# Antibody variants against 50S ribosomal protein L13

Target, 50S ribosomal protein L13: MTIIKTHTGTVITKDGPQVKKLHQTVRMWVVGKNEFYHKGTGRRHFAENTRRRLLLDTIKPIGVKHV

Starting antibody Fv, numbered sequentially along each chain: VH: QVQLQESGPGLVKPSETLSLTCTVSGGSISDDDSLWGWIRQPPGKGLEWIGSIYSDESTKYNPSLKSRVTISVDTSKNQFSLKMNSMTAADTAVYYCARFQPEESVSPYIDVYVFFDYWGQGTLVTVSS VL: QSALTQPPSVSGAPGQRVAISCTGSSADVLAGLAVHWYQQLPRTAPKLLIYGNNKRSSGVPDRFSGSQSGTSASLVITGLQPEDEADYFCQSEPLYTYNLVFGTGTKVTVL

The two are predicted to dock like this:
């Protein structure tokens, strides 16, 4: 199944900030296929006490250029 | 294929600390996508999730066990481990290591599934004086 | 753990249909959650059977099926075979906490 990414956002990782492509579900932002972040907090799903976080204020739609 | 194997002592004295290691082969713990975790099963009884870890060392623990459980990962050895303090006879069980992945749900009601897709063979840990 | 309740045992003759229920301890524990099922053959580790209520894991025969409605989920085995004699566990995670919870387990006996 091909997953279409609709937004970009910055994820704080152990290797520093990284810009990632996102798509969304009702409650989550999704990086790649299996990397889920809660829309309310930017925290990674099923993780506690982590610095890994999607910075919610960096999320922007991917632009579409009309021809 | 991903394979998991538990190792550690089969006998632990009451009040002592259990220490188990899971060695992963056929795949890499350093991938950020998967969770690696521990489940236990007392003889003749059901399954209990203990906790899990991502390769970035972030964890989630069963609240009933959290005060005495530590899970850690060593990506250089492709291993993850369990420490459980203050063992009692009630902790006698088969301990399984497992991999599970968060997976996007196609349901409108549930955003993500979490299930255990690869299991080790299990190791019996007996707590006895 | 009492969050997901299963019957202790069910039985059937070869070729028959058996069903295993998985019920939340309160009305809002299982509703809207995904349920996964594991088969545990004697003296072996559990094996994923069904995920996301009704999706079969790789290599699982189509005589195994799952469903979820309201506060209950069900695993159905049609055409029961002797090798289906095993323990079966459901698993889900309650909303908000996401703590993983297993069912109490059901022993399937083939008569």
């Amino acid at each position: 199944m091909t997953i279409i990414k609709t937004h970009t956002g910055t994820v704080i990782t152990k290797d520093g900030p990284q810009v990632k492509k996102l798509h969304q579900t009702v409650r989550m932002w999704v990086v790649g296929k299996n990397e889920f972040y809660h829309k309310g907090t930017g925290r990674r799903h099923f993780a506690e006490n982590t610095r890994r976080r999607l910075l919610l204020d960096t999320i922007k739609p991917i632009g579409v250029k009309h021809v | 294929q991903v394979q998991l194997q538990e190792s550690g002592p089969g006998l632990v004295k009451p009040s002592e600390t259990l220490s188990l290691t899971c060695t992963v082969s056929g795949g890499s713990i350093s991938d950020d996508d998967s969770l690696w975790g521990w489940i236990r099963q007392p003889p003749g009884k059901g399954l209990e999730w203990i906790g899990s870890i991502y390769s970035d060392e972030s964890t989630k623990y069963n609240p009933s066990l959290k005060s005495r459980v530590t899970i850690s990962v060593d990506t250089s050895k492709n291993q993850f481990s369990l420490k459980m303090n203050s063992m009692t006879a009630a902790d006698t069980a088969v301990y399984y290591c497992a991999r599970f992945q968060p997976e996007e749900s196609v349901s409108p009601y549930i955003d993500v599934y979490v299930f255990f897709d690869y299991w080790g063979q299990g190791t019996l840990v007996t707590v006895s004086s | 753990q009492s969050a997901l309740t299963q019957p202790p045992s069910v039985s059937g003759a070869p070729g028959q249909r058996v069903a295993i229920s998985c019920t939340g301890s309160s009305a809002d524990v299982l509703a809207g959650l995904a349920v996964h099922w594991y088969q545990q053959l004697p003296r072996t580790a559990p094996k994923l059977l069904i995920y996301g209520n009704n999706k079969r894991s790789s290599g699982v025969p189509d005589r195994f099926s799952g469903s979820q409605s309201g506060t209950s989920a069900s695993l159905v085995i049609t055409g029961l075979q002797p090798e289906d004699e095993a323990d079966y566990f459901c698993q889900s995670e309650p909303l908000y906490t996401y703590n993983l919870v297993f069912g109490t387990g059901t022993k399937v006996t083939v008569l």

All structures and binding effects here are model predictions, not experimental findings.

## Heavy proline 102 to isoleucine

Q: Which is predicted to bind more strongly, this variant or the starting design?

A: The variant, which becomes the baseline. In CDR-H3, proline packs against target Phe36. Isoleucine keeps that contact, reaches target His45 and hydrogen-bonds through its backbone to target Asn34. The gain plausibly comes from a longer hydrophobic side chain and a backbone NH, which proline lacks.

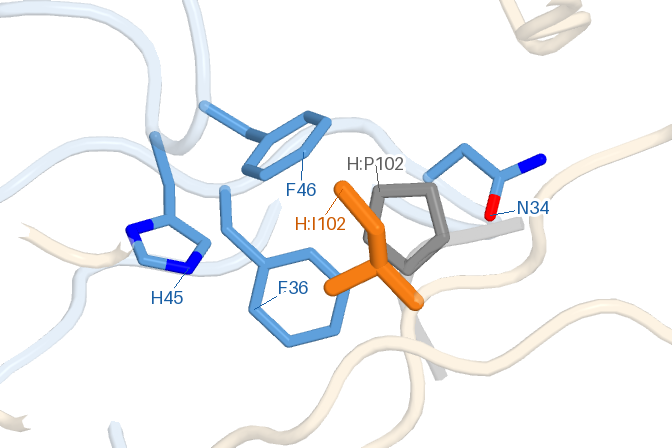
Heavy proline 102 (old, gray) to isoleucine (new, orange), with target Asn34, Phe36, His45 and Phe46 in blue. These views use one predicted model apiece and draw its polar contacts as dashes; the description keeps to bonds found in a majority of the models.

## Heavy tyrosine 54 to leucine, heavy serine 55 to asparagine, light leucine 100 to glutamine

Q: Is modelled binding tighter or looser after these swaps?

A: Looser, so the baseline stays. In CDR-H2, Leu54 loses tyrosine's hydrogen bond to the target His45 backbone, while Asn55 gains one to target Arg44. Light Gln100, in CDR-L3, still meets target Phe46, but a polar amide may suit that ring less than leucine does. No swap can be singled out.

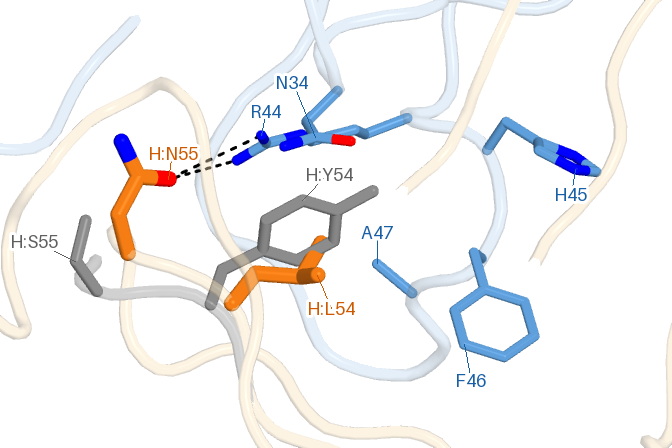
Heavy tyrosine 54 to leucine and serine 55 to asparagine, with target Arg44, His45 and Phe46.

## Heavy aspartate 32 to glycine, tyrosine 54 to phenylalanine, aspartate 111 to histidine

Q: Are these swaps expected to weaken or strengthen binding?

A: They weaken it and are dropped. Gly32 in CDR-H1 forfeits a salt bridge to target Arg52. His111 in CDR-H3 gives up another to target Arg27, along with hydrogen bonds to target Thr25 and Val26. Phe54 cannot hydrogen-bond to target His45. Removing two acids that face arginines is a likely cause.

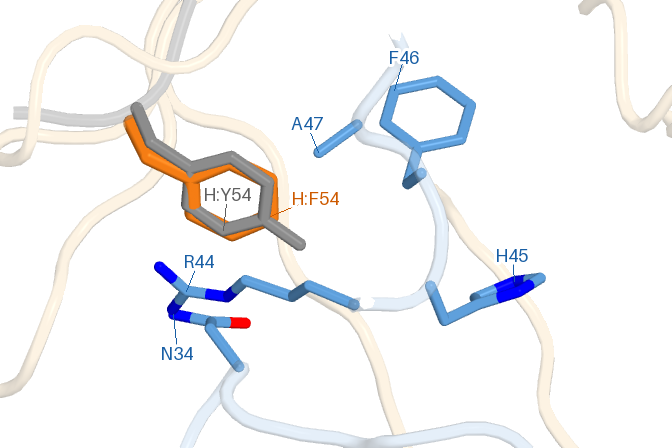
Heavy tyrosine 54 to phenylalanine, with target Asn34, Arg44, His45 and Ala47.

## Heavy leucine 35 to tyrosine, serine 55 to valine, proline 108 to threonine

Q: What's the predicted verdict on this variant?

A: Strongly unfavourable, with much weaker binding. In CDR-H1, Tyr35 keeps leucine's contact with target Phe46 and adds hydrogen bonds to target Asn34, Arg44 and His45. However, heavy Tyr54 loses its hold on target His45 and Ala47, and heavy Asp32 loses its salt bridge. The bulky ring may crowd its neighbours, though Val55 and Thr108 (CDR-H3), both largely clear of the target, could alter loop shape.

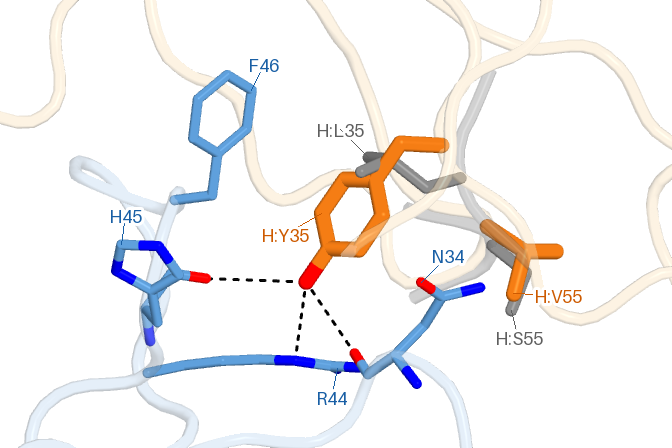
Heavy leucine 35 to tyrosine and serine 55 to valine, with target Asn34, Arg44, His45 and Phe46.

## Heavy leucine 35 to phenylalanine, heavy phenylalanine 100 to tyrosine, light tyrosine 98 to histidine

Q: Which ranks as the stronger predicted binder, variant or baseline?

A: The baseline. Heavy Phe35 still touches target Phe46, but heavy Tyr100 in CDR-H3 no longer does. In CDR-L3, light His98 loses tyrosine's contacts with target Arg27, His38 and His45. Extra bulk around target Phe46 is one possible explanation.

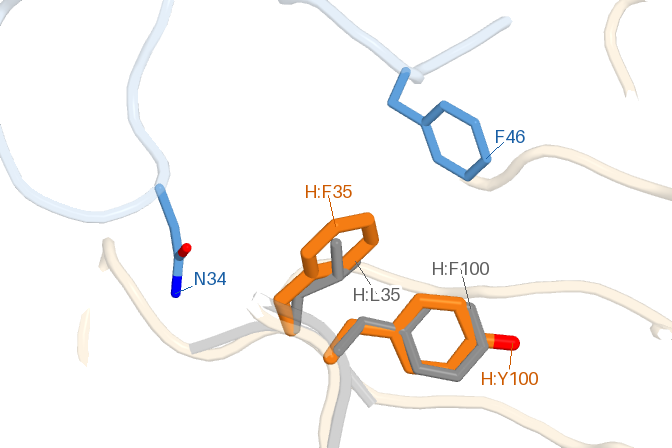
Heavy leucine 35 to phenylalanine and phenylalanine 100 to tyrosine, with target Asn34 and Phe46.

## Heavy glutamine 101 to arginine, light leucine 95 to tyrosine, light tyrosine 98 to proline

Q: Tighter or looser in the model?

A: Neither, really, and the baseline stands. Heavy Arg101 in CDR-H3 drops a hydrogen bond to target Asn34, and light Pro98 makes none of tyrosine's contacts. Light Tyr95, also in CDR-L3, now rests against target Arg27. Either that compensates, or the lost contacts matter little.

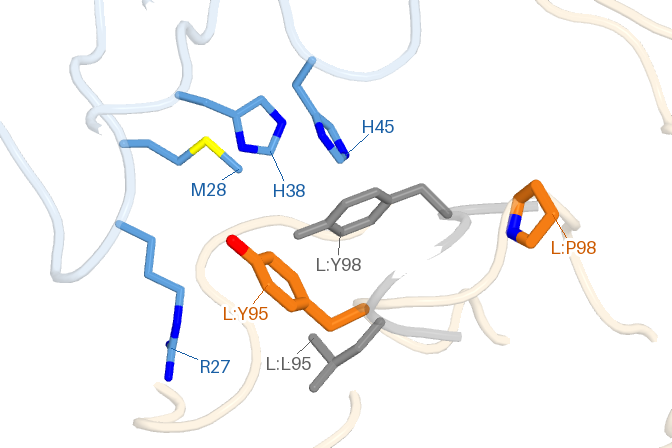
Light tyrosine 98 to proline and leucine 95 to tyrosine, with target Arg27, His38 and His45.

## Heavy serine 52 to threonine, proline 108 to arginine, aspartate 111 to glycine

Q: Does this variant weaken or strengthen predicted binding?

A: It weakens it. Thr52 in CDR-H2 keeps serine's contact with target Phe46, and Arg108, like proline, only grazes target Val26. Gly111 loses aspartate's hydrogen bonds and salt bridge along target Thr25, Val26 and Arg27, probably the main cost. The salt bridge from heavy Asp32 to target Arg52 also disappears.

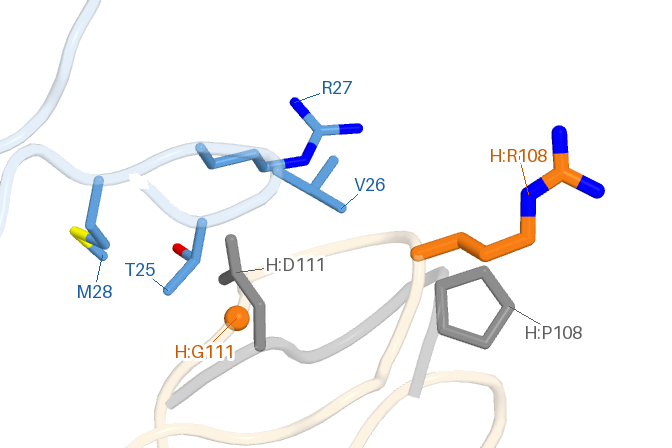
Heavy aspartate 111 to glycine and proline 108 to arginine, with target Thr25, Val26 and Arg27.

## Heavy tyrosine 54 to phenylalanine, heavy threonine 59 to isoleucine, light leucine 95 to tyrosine

Q: What's the model's verdict on these swaps?

A: Unfavourable, with weaker binding. Heavy Phe54 loses the hydrogen bond to target His45, heavy Ile59 in CDR-H2 keeps the backbone pairing with target Glu48, and light Tyr95 gains a hydrogen bond to target Arg27. This exchange does not clearly explain the decline.

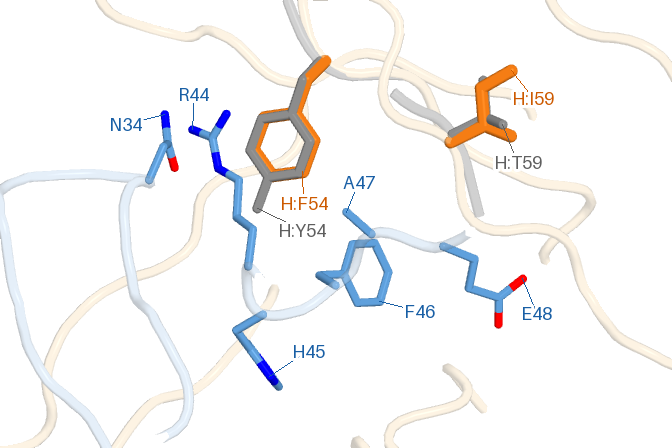
Heavy tyrosine 54 to phenylalanine and threonine 59 to isoleucine, with target Arg44, His45 and Glu48.

## Heavy tyrosine 54 to phenylalanine, isoleucine 102 to alanine, aspartate 111 to asparagine

Q: Does the variant or the baseline rank higher for predicted binding?

A: The baseline. Asn111 preserves aspartate's hydrogen bonds but, being neutral, forms no salt bridge with target Arg27, which hints that the charge matters. Phe54 and the short Ala102 also both lose contact with target His45, so the cost may be shared.

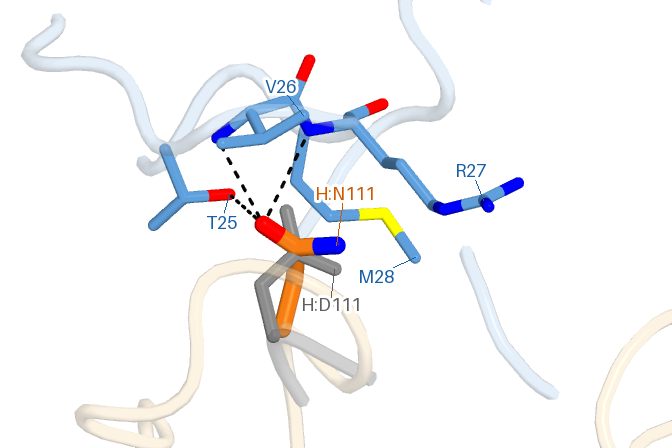
Heavy aspartate 111 to asparagine, with target Thr25, Val26, Arg27 and Met28.

## Heavy aspartate 33 to asparagine, phenylalanine 100 to leucine, valine 114 to isoleucine

Q: Is binding expected to be tighter or looser?

A: Tighter, and all three swaps enter the baseline. In CDR-H1, Asn33 keeps a backbone hydrogen bond to target Asn34 and adds hydrogen bonds to target Glu35 and Arg44. A neutral amide plausibly suits the acidic Glu35 better than aspartate does. In CDR-H3, Leu100 and Ile114 both maintain contact with target Phe46 and may fit it more snugly.

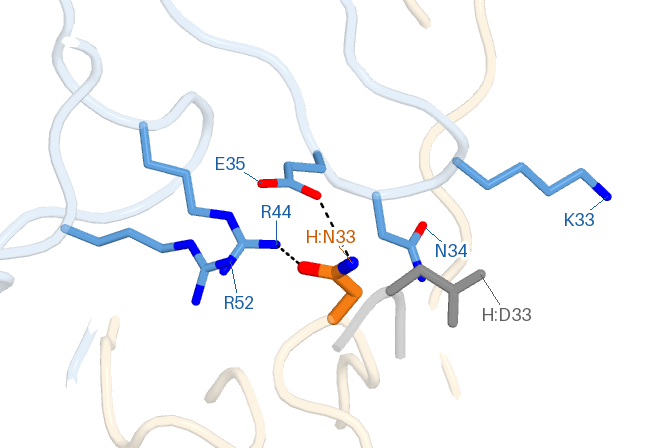
Heavy aspartate 33 to asparagine, with target Asn34, Glu35 and Arg44.

## Heavy tyrosine 54 to phenylalanine, heavy glutamate 103 to methionine, light leucine 100 to valine

Q: Do these swaps weaken or strengthen modelled binding?

A: Neither; it holds steady, and the baseline is retained. Heavy Phe54 keeps the ring contacts with target Asn34, Arg44 and Ala47 without the His45 hydrogen bond, so the hydroxyl seems dispensable in this combination. Heavy Met103 in CDR-H3 only brushes target Phe36, as glutamate does, and light Val100 still meets target Phe46.

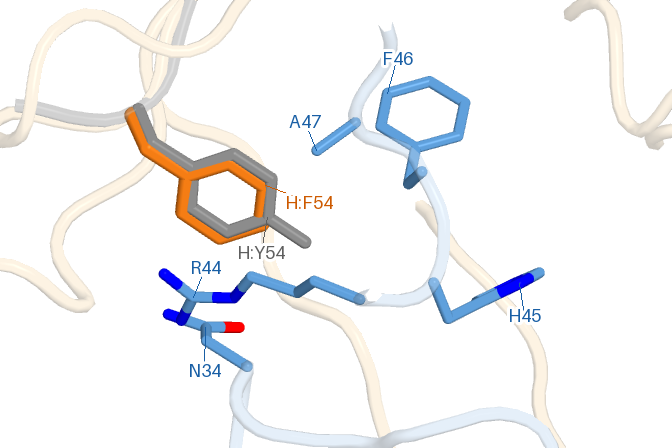
Heavy tyrosine 54 to phenylalanine, with target Asn34, Arg44, His45 and Ala47.

## Heavy lysine 60 to aspartate, heavy isoleucine 114 to leucine, light leucine 100 to methionine

Q: What verdict does the prediction give?

A: Unfavourable, as binding weakens. In CDR-H2, heavy Asp60 replaces a salt bridge to target Glu48 with two negative charges side by side. Heavy Leu114 and light Met100 both stay against target Phe46, making repulsion the likeliest cause, although some packing elsewhere is lost too.

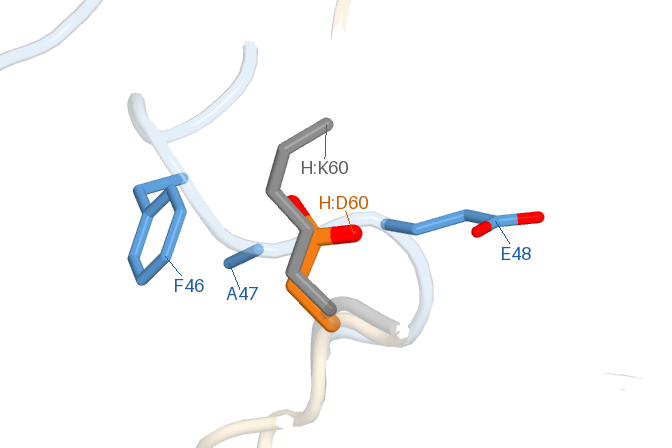
Heavy lysine 60 to aspartate, with target Phe46, Ala47 and Glu48.

## Heavy tyrosine 54 to methionine, lysine 60 to arginine, isoleucine 102 to leucine

Q: Which is expected to bind more strongly, variant or baseline?

A: The baseline. Arg60 preserves the salt bridge to target Glu48, but Met54 loses target Asn34 and His45. Leu102 loses target His45, Phe46 and a backbone hydrogen bond to Asn34. Hydrophobicity alone may not suffice at these two positions, where shape seems to count.

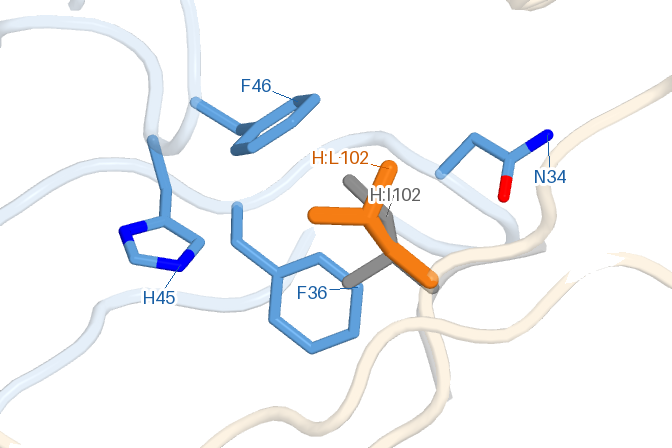
Heavy isoleucine 102 to leucine, with target Asn34, Phe36, His45 and Phe46.

## Heavy serine 55 to glycine, serine 58 to aspartate, glutamate 103 to arginine

Q: Tighter or looser, by prediction?

A: Tighter, and this becomes the baseline. In CDR-H2, Ser58 contacts only target Thr50, whereas Asp58 forms a salt bridge with target Arg44, touches Ala47 and Thr50, and hydrogen-bonds to the Arg51 backbone. An acid plausibly suits this arginine-rich loop, and Gly55, without steady contacts, may help the turn. Arg103 packs against target Lys33 despite their like charges. The gain survives heavy Lys60 losing its salt bridge.

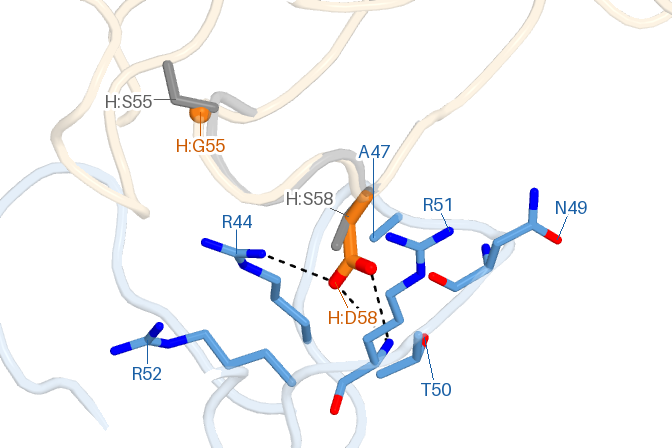
Heavy serine 58 to aspartate and serine 55 to glycine, with target Arg44, Ala47, Thr50 and Arg51.

## Heavy threonine 59 to valine

Q: Does this swap weaken or strengthen computed binding?

A: Neither, so threonine stays. Valine loses a hydrogen bond to target Asn49 but keeps the backbone pairing with target Glu48, suggesting the hydroxyl contributes little.

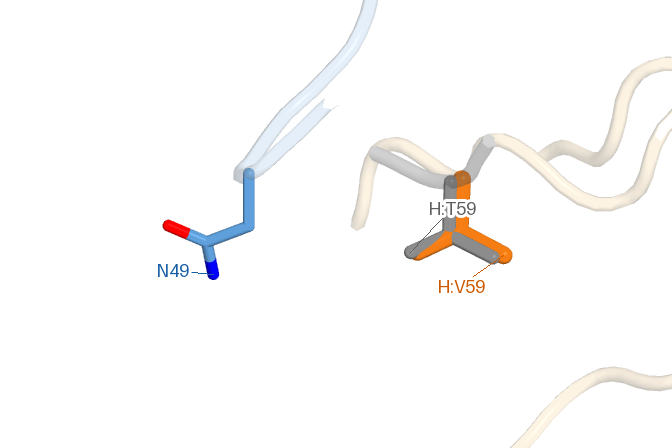
Heavy threonine 59 to valine, with target Asn49.

## The resulting design

The best design is the baseline carrying heavy Asn33, Gly55, Asp58, Leu100, Ile102, Arg103 and Ile114, with the light chain unchanged. It is predicted to bind far better than the start, with a confidently modelled interface.

Final sequence: VH: QVQLQESGPGLVKPSETLSLTCTVSGGSISDDNSLWGWIRQPPGKGLEWIGSIYGDEDTKYNPSLKSRVTISVDTSKNQFSLKMNSMTAADTAVYYCARLQIRESVSPYIDVYIFFDYWGQGTLVTVSS VL: QSALTQPPSVSGAPGQRVAISCTGSSADVLAGLAVHWYQQLPRTAPKLLIYGNNKRSSGVPDRFSGSQSGTSASLVITGLQPEDEADYFCQSEPLYTYNLVFGTGTKVTVL

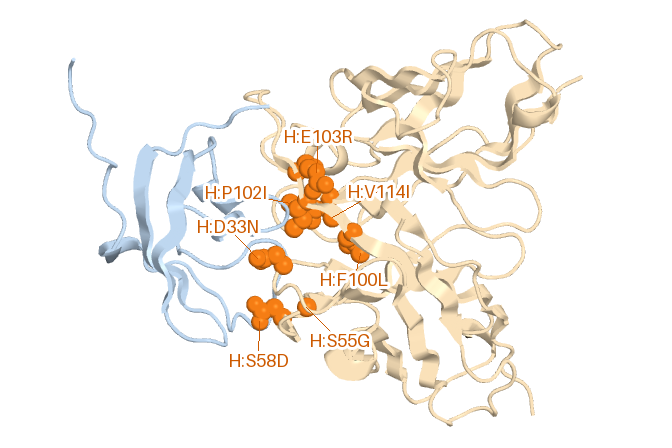
The final complex, with the target pale blue, the binder pale orange and side chains that differ from the start as orange spheres.

## What the predictions favour

Most swaps come in groups, so these preferences are largely inferred.

Around target Phe46, the predictions favour a hydrophobic pocket lined by heavy Leu35, Trp49, Leu100 and Ile114 and light Leu100. Heavy Ile102, the only swap that improves predicted binding in isolation, covers target Phe36 and His45 while its backbone bonds to Asn34. Heavy position 54 does best with an aromatic ring against target Arg44.

The target's arginines favour acids: heavy Asp111 at Arg27, and heavy Asp32, Asp56 and Asp58 around Arg44 and Arg52. Near target Glu35, neutral heavy Asn33 is favoured, and heavy position 59 appears to hold target Glu48 mainly through its backbone.

The predictions argue against aromatic bulk at heavy 35, an acid at heavy 60 beside target Glu48, replacing heavy Ile102 with alanine or leucine, and removing the charge at heavy 111.